Student: Which surface does this minibinder cover on its target, a Fur family transcriptional regulator from the Asgard group?

The target sequence is: MEERLRESGLRITPQRLELLRVLEKHGKDHPSFSQVYEAVRTRLQSVSQSTVLKNMATFEDMGIVRSFSFRGETHYELNPKPHVNLIDATGKIVDIEGGEIKKVLNELIDTIKREAGIETKTLLVMVE

The starting binder, 63 residues long, is: GPSPISRFSFYLGDLIYRFEVEGKKIRVFVLEDGRDPSDWNENFDVEVERDKRKQLQITIRKR

This is the structural model for those sequences.
């Protein structure tokens, strides 16, 4: 994560390092913006919401995170590689058991690329 | 000319998911297990959104 900041030419600041730590610790739980902000404030007590929001937007532009809307709030994920997520009504990433579901979803992505001519980086299925 | 329709289905939890791809159209159907097959999406609002960053987002809301 830190090396990607350096490769992008971004300055390494205390706010960005702390955001990376929070995302590495909690990113598998797809935290909301509010959860990210509160976690960052634990060590950086004076950080503003606008500063966190701007840095999260920068991280998304760099491909470090991806955002999505769930129940009226922005949530984040640390998996920018082409993939499929299924998120259940509790906000939990559902474990896709067996290779058959995974195979079907990969064939769907391939079909979208072939038929629509559009490469899909992320297919996100959310049950709210 | 006619576009072929590709269909994908799987069972996960208490739901059956069906995806249909016809050219650039993507349709998603959800059915509670044990329901009549004619009741696709009866109890669900399904939204399909594509953005410029090659992200396809499918939101399924139970009514």
């Amino acid at each position: 994560m830190e090396e990607r900041l350096r490769e992008s030419g971004l300055r390494i600041t205390p706010q960005r390092l702390e955001l990376l730590r929070v995302l590495e610790k909690h990113g598998k739980d797809h935290p909301s913006f509010s959860q990210v902000y509160e976690a960052v404030r634990t060590r950086l007590q004076s950080v503003s919401q606008s500063t966190v929001l701007k840095n999260m937007a920068t991280f998304e532009d760099m491909g470090i995170v991806r955002s999505f809307s769930f129940r009226g709030e922005t949530h984040y994920e640390l998996n920018p590689k082409p993939h499929v997520n299924l998120i259940d009504a509790t906000g939990k990433i559902v474990d896709i058991e067996g290779g058959e579901i995974k195979k079907v979803l990969n064939e769907l992505i391939d079909t979208i690329k072939r038929e629509a001519g559009i490469e899909t980086k992320t297919l996100l299925v959310m049950v709210e | 000319g006619p576009s072929p329709i590709s269909r994908f289905s799987f069972y996960l939890g208490d739901l059956i998911y069906r995806f249909e791809v016809e050219g650039k159209k993507i349709r998603v159907f959800v059915l509670e297990d044990g329901r009549d097959p004619s009741d696709w999406n009866e109890n669900f609002d399904v939204e399909v959104e594509r953005d410029k960053r090659k992200q396809l987002q499918i939101t399924i809301r139970k009514r």

Tutor: It covers the target's last strand and the helix beside it. The binder's fifth strand pairs with that strand, while side chains from its first three strands lie against the helix. All the structures and binding changes we discuss are computed predictions, with no measurement to confirm them.

Student: Each step is compared with the incumbent, the best design so far. We begin with G23D, at a binder loop glycine that grazes target E115 and A116. What happens to affinity?

Tutor: Predicted affinity falls, so G23 stays. The variant has no reliable modelled placement. Aspartate might be repelled by target E115, or the loop may need glycine's backbone freedom.

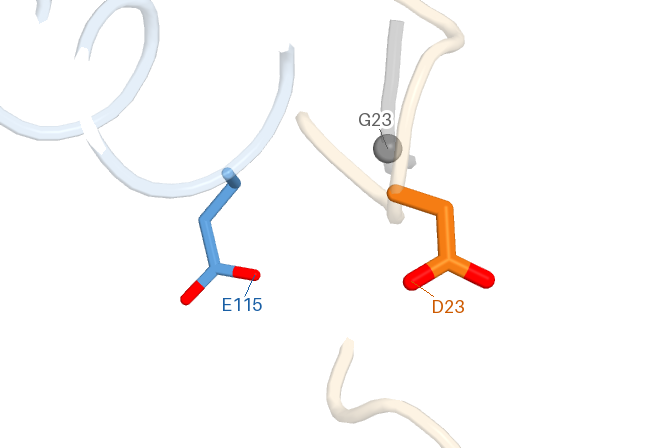
G23D is shown near target E115, with the old residue in gray, the new one in orange and the target's in blue. Only one of the repeated predictions is pictured each time, with dashes for its possible hydrogen bonds; the text counts only contacts that most of the models share.

Student: Binder K54, in the fifth strand, rests against target E119 and K121 and shares a backbone hydrogen bond with K121. Does K54G reduce binding?

Tutor: No, predicted binding holds, though the edit is not kept. Glycine only brushes target I118, and binder L56 loses its backbone bond to target T122. The contacts don't explain why these losses cost so little.

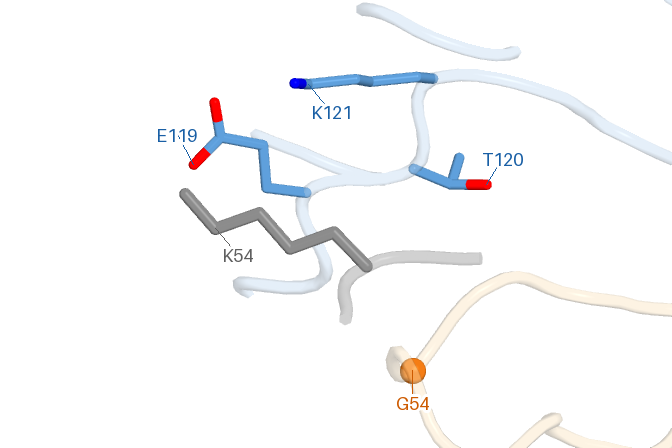
K54G is shown with target E119, T120 and K121.

Student: Binder I58 packs against target L123 and V125, and its backbone pairs with target L124 and M126. Is complex formation favoured or disfavoured by I58N?

Tutor: Strongly disfavoured in the prediction, and no dependable bound arrangement emerges. Asparagine probably puts a polar amide among hydrophobic side chains that cannot replace its hydrogen bonds to water.

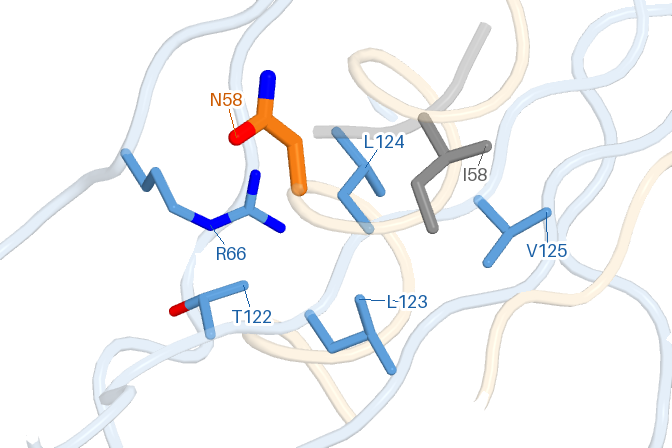
The I58N variant is laid onto the earlier design's pose, beside target L123, L124 and V125.

Student: Next door, binder T59 leans on target E128. If T59I were made, would binding suffer?

Tutor: No, it is expected to hold steady, and the incumbent stays. Isoleucine lies against target M126, binder L12 reaches target I96, and binder Q57 bonds to the backbone of target S69. Backbone bonds to target K121 and T122 disappear, so gains and losses may cancel.

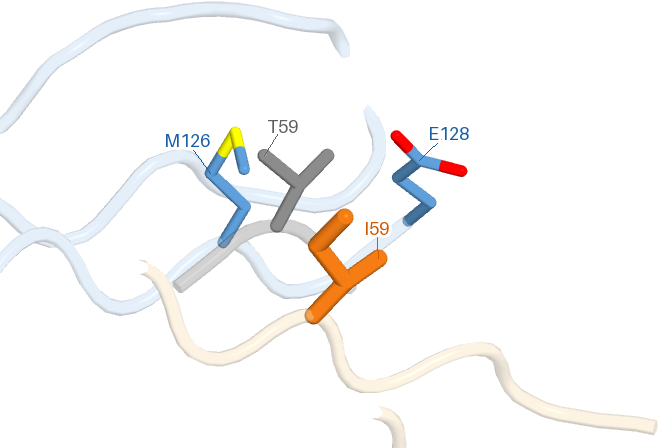
T59I is shown with target M126 and E128.

Student: Binder K62, late in the fifth strand, has no lasting target contact. How should K62R rank against the incumbent?

Tutor: Above it in predicted binding, so K62R is carried forward. Arginine just grazes target E128. Its broad charged group may suit that acidic residue, but so faint a contact explains little.

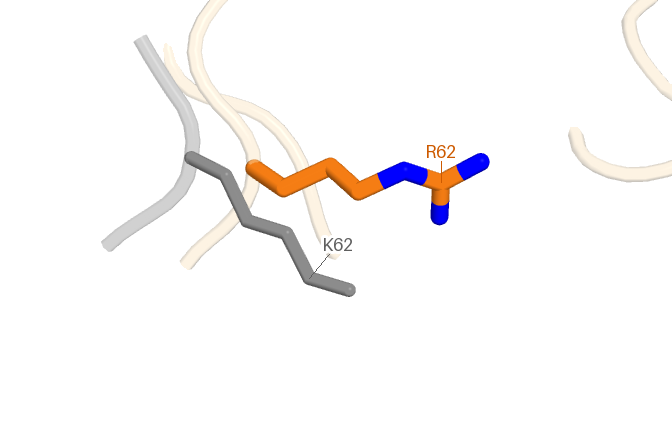
K62R is shown with no target residue close enough to draw.

Student: Binder V21, in the second strand, sits against T111 and E115 on the target helix. My colleague thinks V21I binds more poorly. Is that true?

Tutor: Yes, the prediction agrees. Isoleucine keeps both partners and adds target L108 and I112, but binder I58 loses its packing with target L123. The extra bulk at the helix may disturb the fit along the strand.

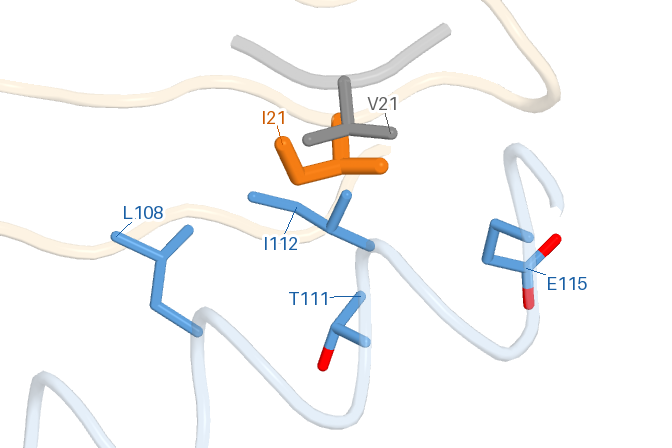
V21I is shown with target L108, T111, I112 and E115.

Student: Binder I26, in the third strand, contacts target I112. What does I26V do to affinity?

Tutor: Computed affinity falls. Valine still meets target I112, while binder T59 comes away from target E128. The shorter side chain may fill the space less well, though the contacts give no clear cause.

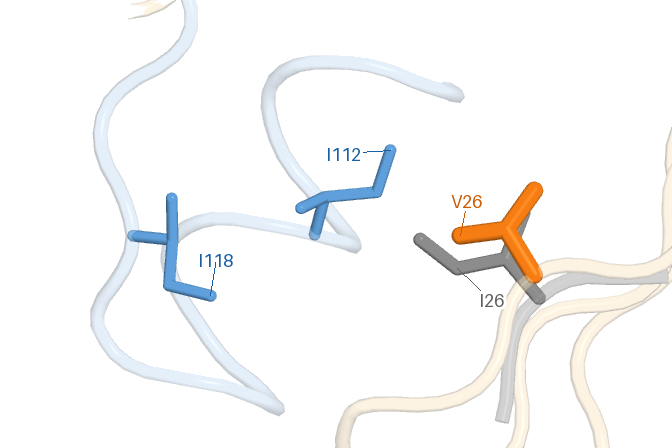
I26V is shown with target I112 and I118.

Student: Back to binder I58, lodged against target L123 and V125. Does I58L reduce binding?

Tutor: Yes, it reduces modelled binding. Leucine keeps the backbone bonds and target L123 but misses V125. Binder L56 gains target T120, while binder L12 and T59 lose target I101 and E128, respectively. Taken with I58N, this suggests that the site needs isoleucine's shape as well as its hydrophobicity.

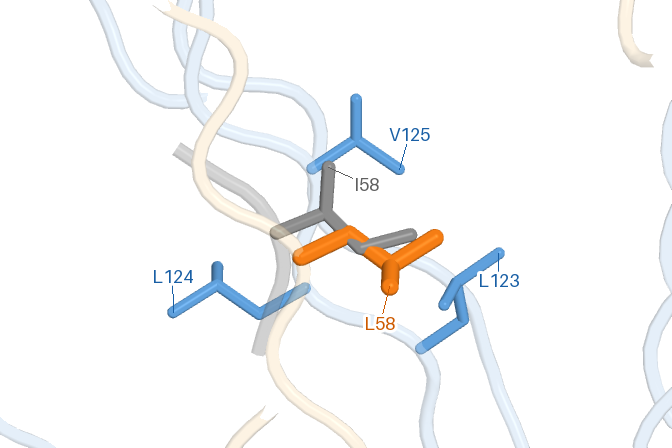
I58L is shown with target L123, L124 and V125.

Student: Binder K52 lies in a loop, without any persistent target contact. Does K52Y favour or disfavour the complex?

Tutor: It is predicted to disfavour it. Tyrosine finds no steady partner either, and binder T59 loses target E128. The contacts leave this unexplained, although removing a positive charge near an acidic part of the target could matter.

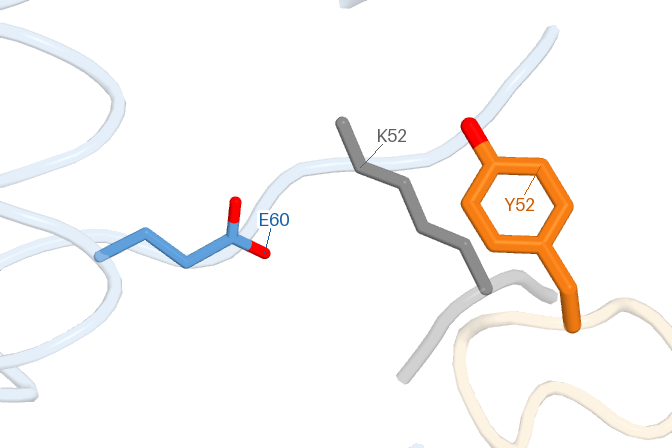
K52Y is shown with target E60.

Student: The incumbent still has I26 against target I112. Would binding suffer with I26L?

Tutor: No, it is predicted to improve, and I26L joins K62R in the incumbent. Leucine only skims target L108 and I112, so added packing is not the evident reason. Unlike isoleucine and valine, it branches farther from the backbone, which may let the binder settle more comfortably.

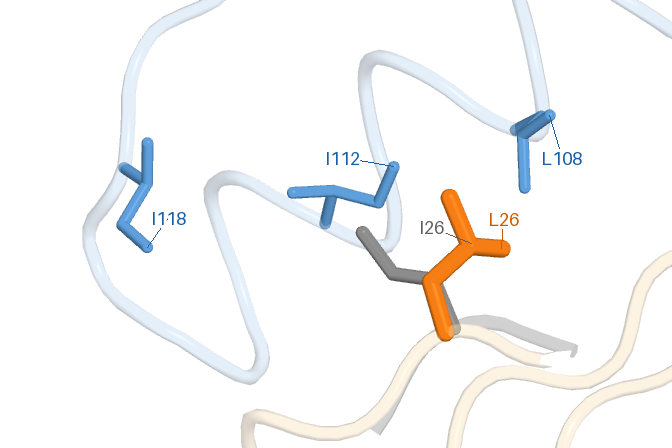
I26L is shown with target L108, I112 and I118.

Student: Binder loop residue R53 lies against target E60 and forms salt bridges with both E60 and D61. Where does R53K rank?

Tutor: Level with the incumbent in computed binding, so R53 stays. Lysine retains only the bridge to target E60, which suggests that a positive charge reaching this acidic patch is enough.

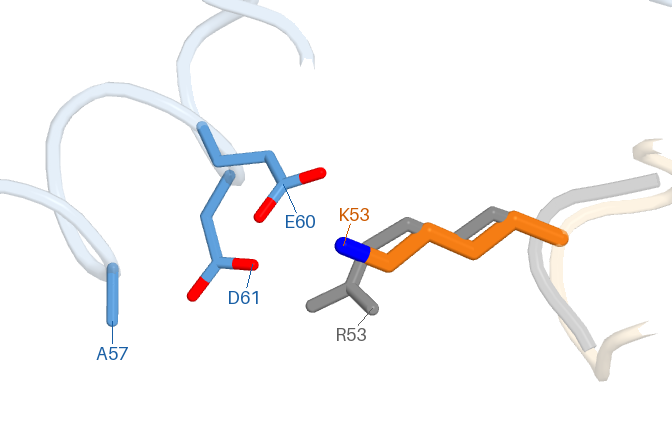
R53K is shown with target A57, E60 and D61.

Student: Binder F8, in the first strand, covers target E107, L108 and T111. Is my colleague justified in expecting F8L to bind more poorly?

Tutor: No, predicted binding is comparable, and F8 remains. Leucine keeps target E107 and L108 but not T111, and binder F10 loses target L86. A smaller hydrophobic side chain apparently covers this part of the helix adequately.

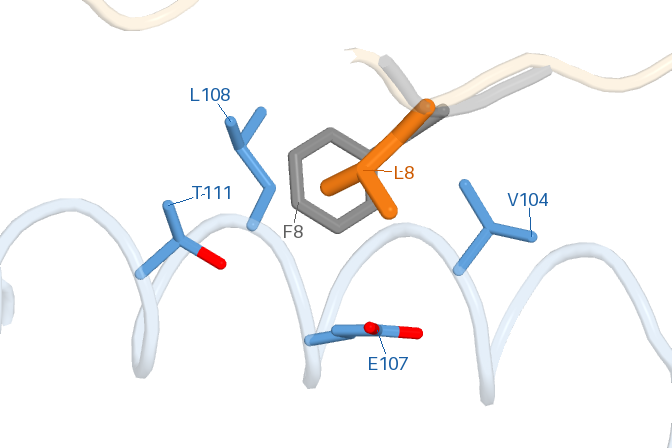
F8L is shown with target V104, E107, L108 and T111.

Student: Binder K54 now forms a salt bridge with target E119, packs against target K121, and makes backbone bonds to K121 and T122. What happens to affinity with K54G in this incumbent?

Tutor: This time predicted affinity falls. Glycine merely brushes target E119, and binder R50 loses its hydrogen bond to target T120. Binder F10 also leaves target V104, while binder Q55 trades packing on target T122 for hydrogen bonds to T120, K121 and T122. The position is more engaged than in the starting design, so flexible glycine may now have more to disrupt.

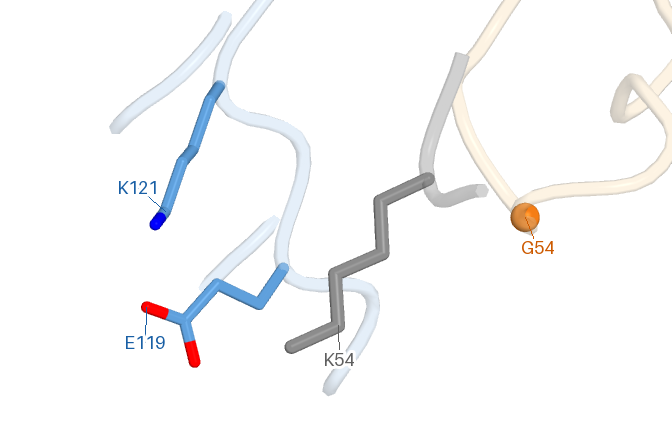
K54G is shown with target E119 and K121.

Student: Does K54M, replacing that same lysine with its salt bridge and backbone bonds, reduce binding?

Tutor: No, modelled binding holds, and the incumbent is unchanged. Methionine gives up the salt bridge but lies along target E119 and K121 and preserves the backbone bonds. Set beside glycine, it suggests that supporting the strand matters more here than charge.

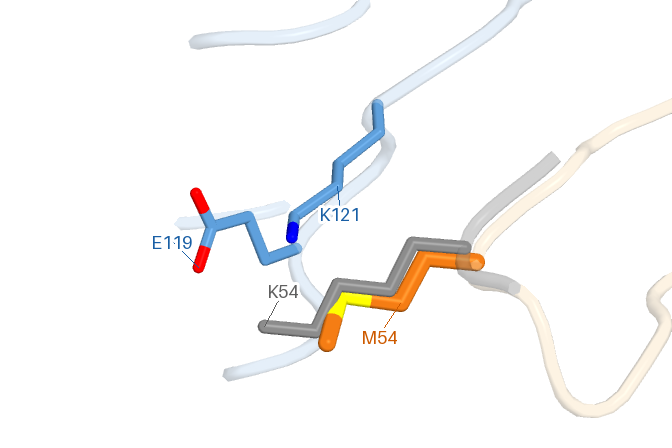
K54M is shown with target E119 and K121.

Student: Binder G23 still makes glancing contact with target E115 and A116. Is complex formation favoured or disfavoured by G23H?

Tutor: Disfavoured, according to the prediction. Histidine makes the same faint contacts, so they offer no explanation. Since aspartate also fares worse, a loop shape that suits glycine seems likelier than charge repulsion alone.

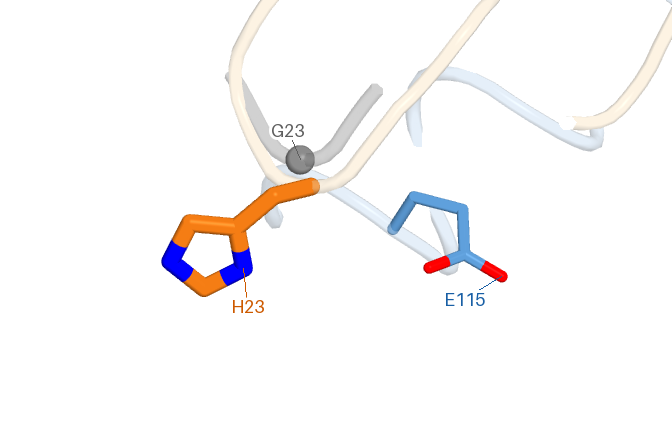
G23H is shown with target E115.

Student: Binder Y17, in the second strand, rests on target V127. Would Y17I hurt binding?

Tutor: No, binding is expected to improve, and Y17I enters the incumbent. Isoleucine hardly reaches target V127, but its neighbours shift. Binder F10 and L12 both exchange target L86 for V84, and L12 also exchanges target I101 for I96. Removing the large ring may give the first strand room to sit better.

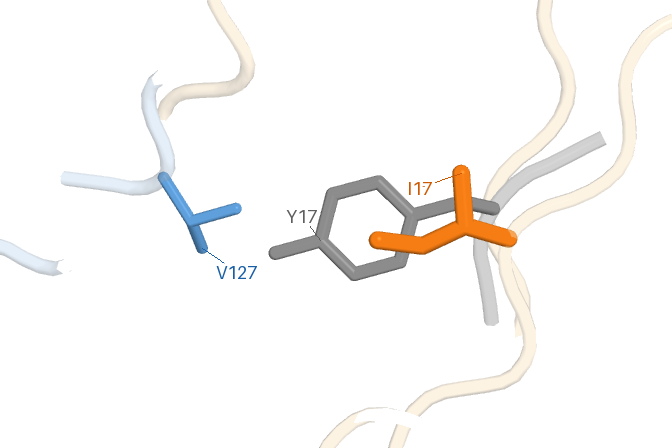
Y17I is shown with target V127.

Student: Binder F10 now spans target V84, I101, V104 and L105. How does F10I rank against the incumbent?

Tutor: About level in predicted binding, so F10 stays. Isoleucine keeps only target V104, and binder F19 takes over from binder I58 against target V125. That repacking may compensate, though the contacts don't fully explain the tolerance.

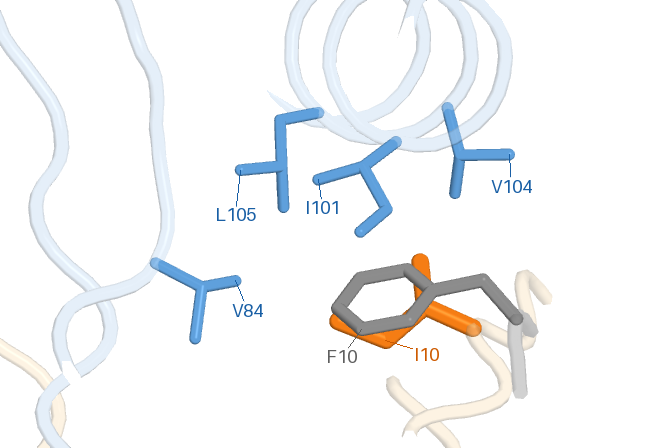
F10I is shown with target V84, I101, V104 and L105.

Student: Binder Q55, in the fifth strand, hydrogen bonds to target E60 and R66 and leans on R66. My colleague suspects that Q55N weakens binding. What is your view?

Tutor: It is predicted to bind more strongly, and Q55N is carried forward. Asparagine keeps those contacts and adds a hydrogen bond to target T122, although binder K54 loses its salt bridge to target E119. The shorter amide seems better placed to link these polar partners.

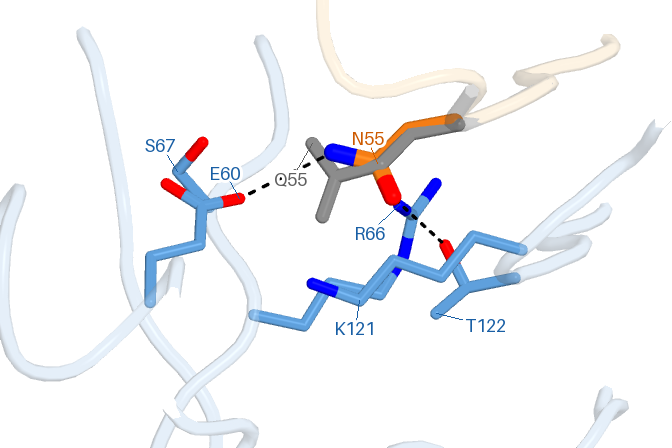
Q55N is shown with target E60, R66 and T122.

Student: Binder F10 still lies against target V84, I101, V104 and L105. What happens to affinity with F10R?

Tutor: Computed affinity falls, and F10 stays. Arginine packs only against target L108. Binder F8 leaves target E107 and gains I112 and E115, while binder L12 swaps target I96 and V127 for V125. Since isoleucine is tolerated, the likely trouble is a charge in a hydrophobic patch.

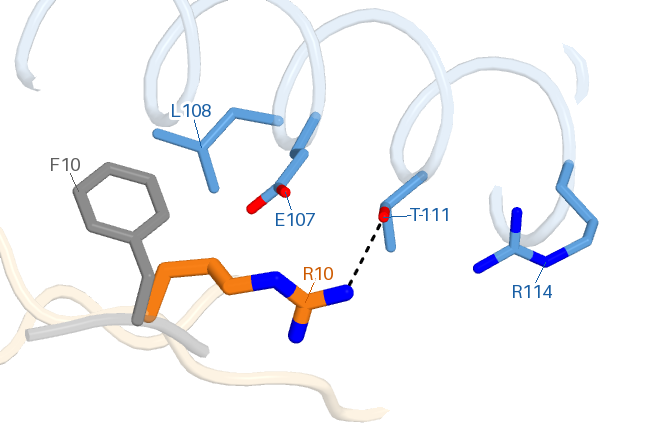
F10R is shown with the old binder laid onto the new pose, beside target E107, L108, T111 and R114.

Student: Which design ranks best overall?

Tutor: The one carrying Y17I, I26L, Q55N and K62R, whose predicted binding is far better than the start's and whose interface is confidently modelled.

Its sequence is: GPSPISRFSFYLGDLIIRFEVEGKKLRVFVLEDGRDPSDWNENFDVEVERDKRKNLQITIRRR

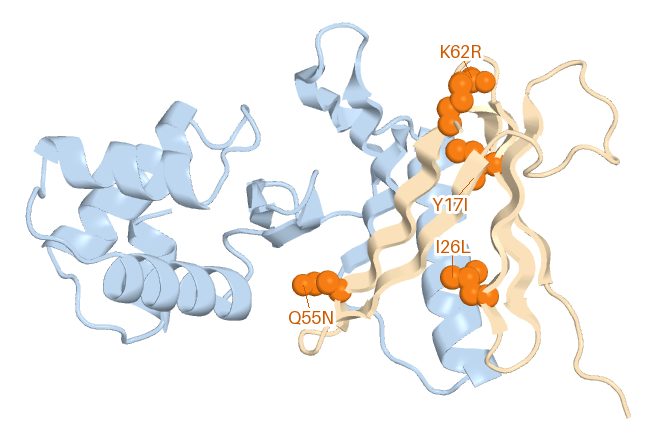
The whole final complex is shown with the target in pale blue, the binder in pale orange and the side chains that differ from the start as orange spheres.

Student: So what does this target want from a binder?

Tutor: The predictions favour a strand, binder positions 54 to 60, that pairs with the target backbone from K121 to E128. Isoleucine suits position 58, facing target L123 and V125, and either lysine or methionine serves at 54.

Toward the target helix and its neighbouring strands, they favour hydrophobic side chains of particular shapes: isoleucine at binder position 17, valine at 21 and leucine at 26. Positions 8 and 10 are more forgiving, each accepting a smaller hydrophobic residue. At the polar edges, they favour asparagine at 55, a positive side chain at 53 by target E60, and arginine at 62 near target E128.

They argue against asparagine or even leucine at binder position 58, arginine at 10, tyrosine at 52, and glycine at 54 once that position is well engaged. The loop glycine at 23 is best left alone. Extra contacts are no guarantee, as V21I shows, so judge each side chain by how the rest of the interface fits around it.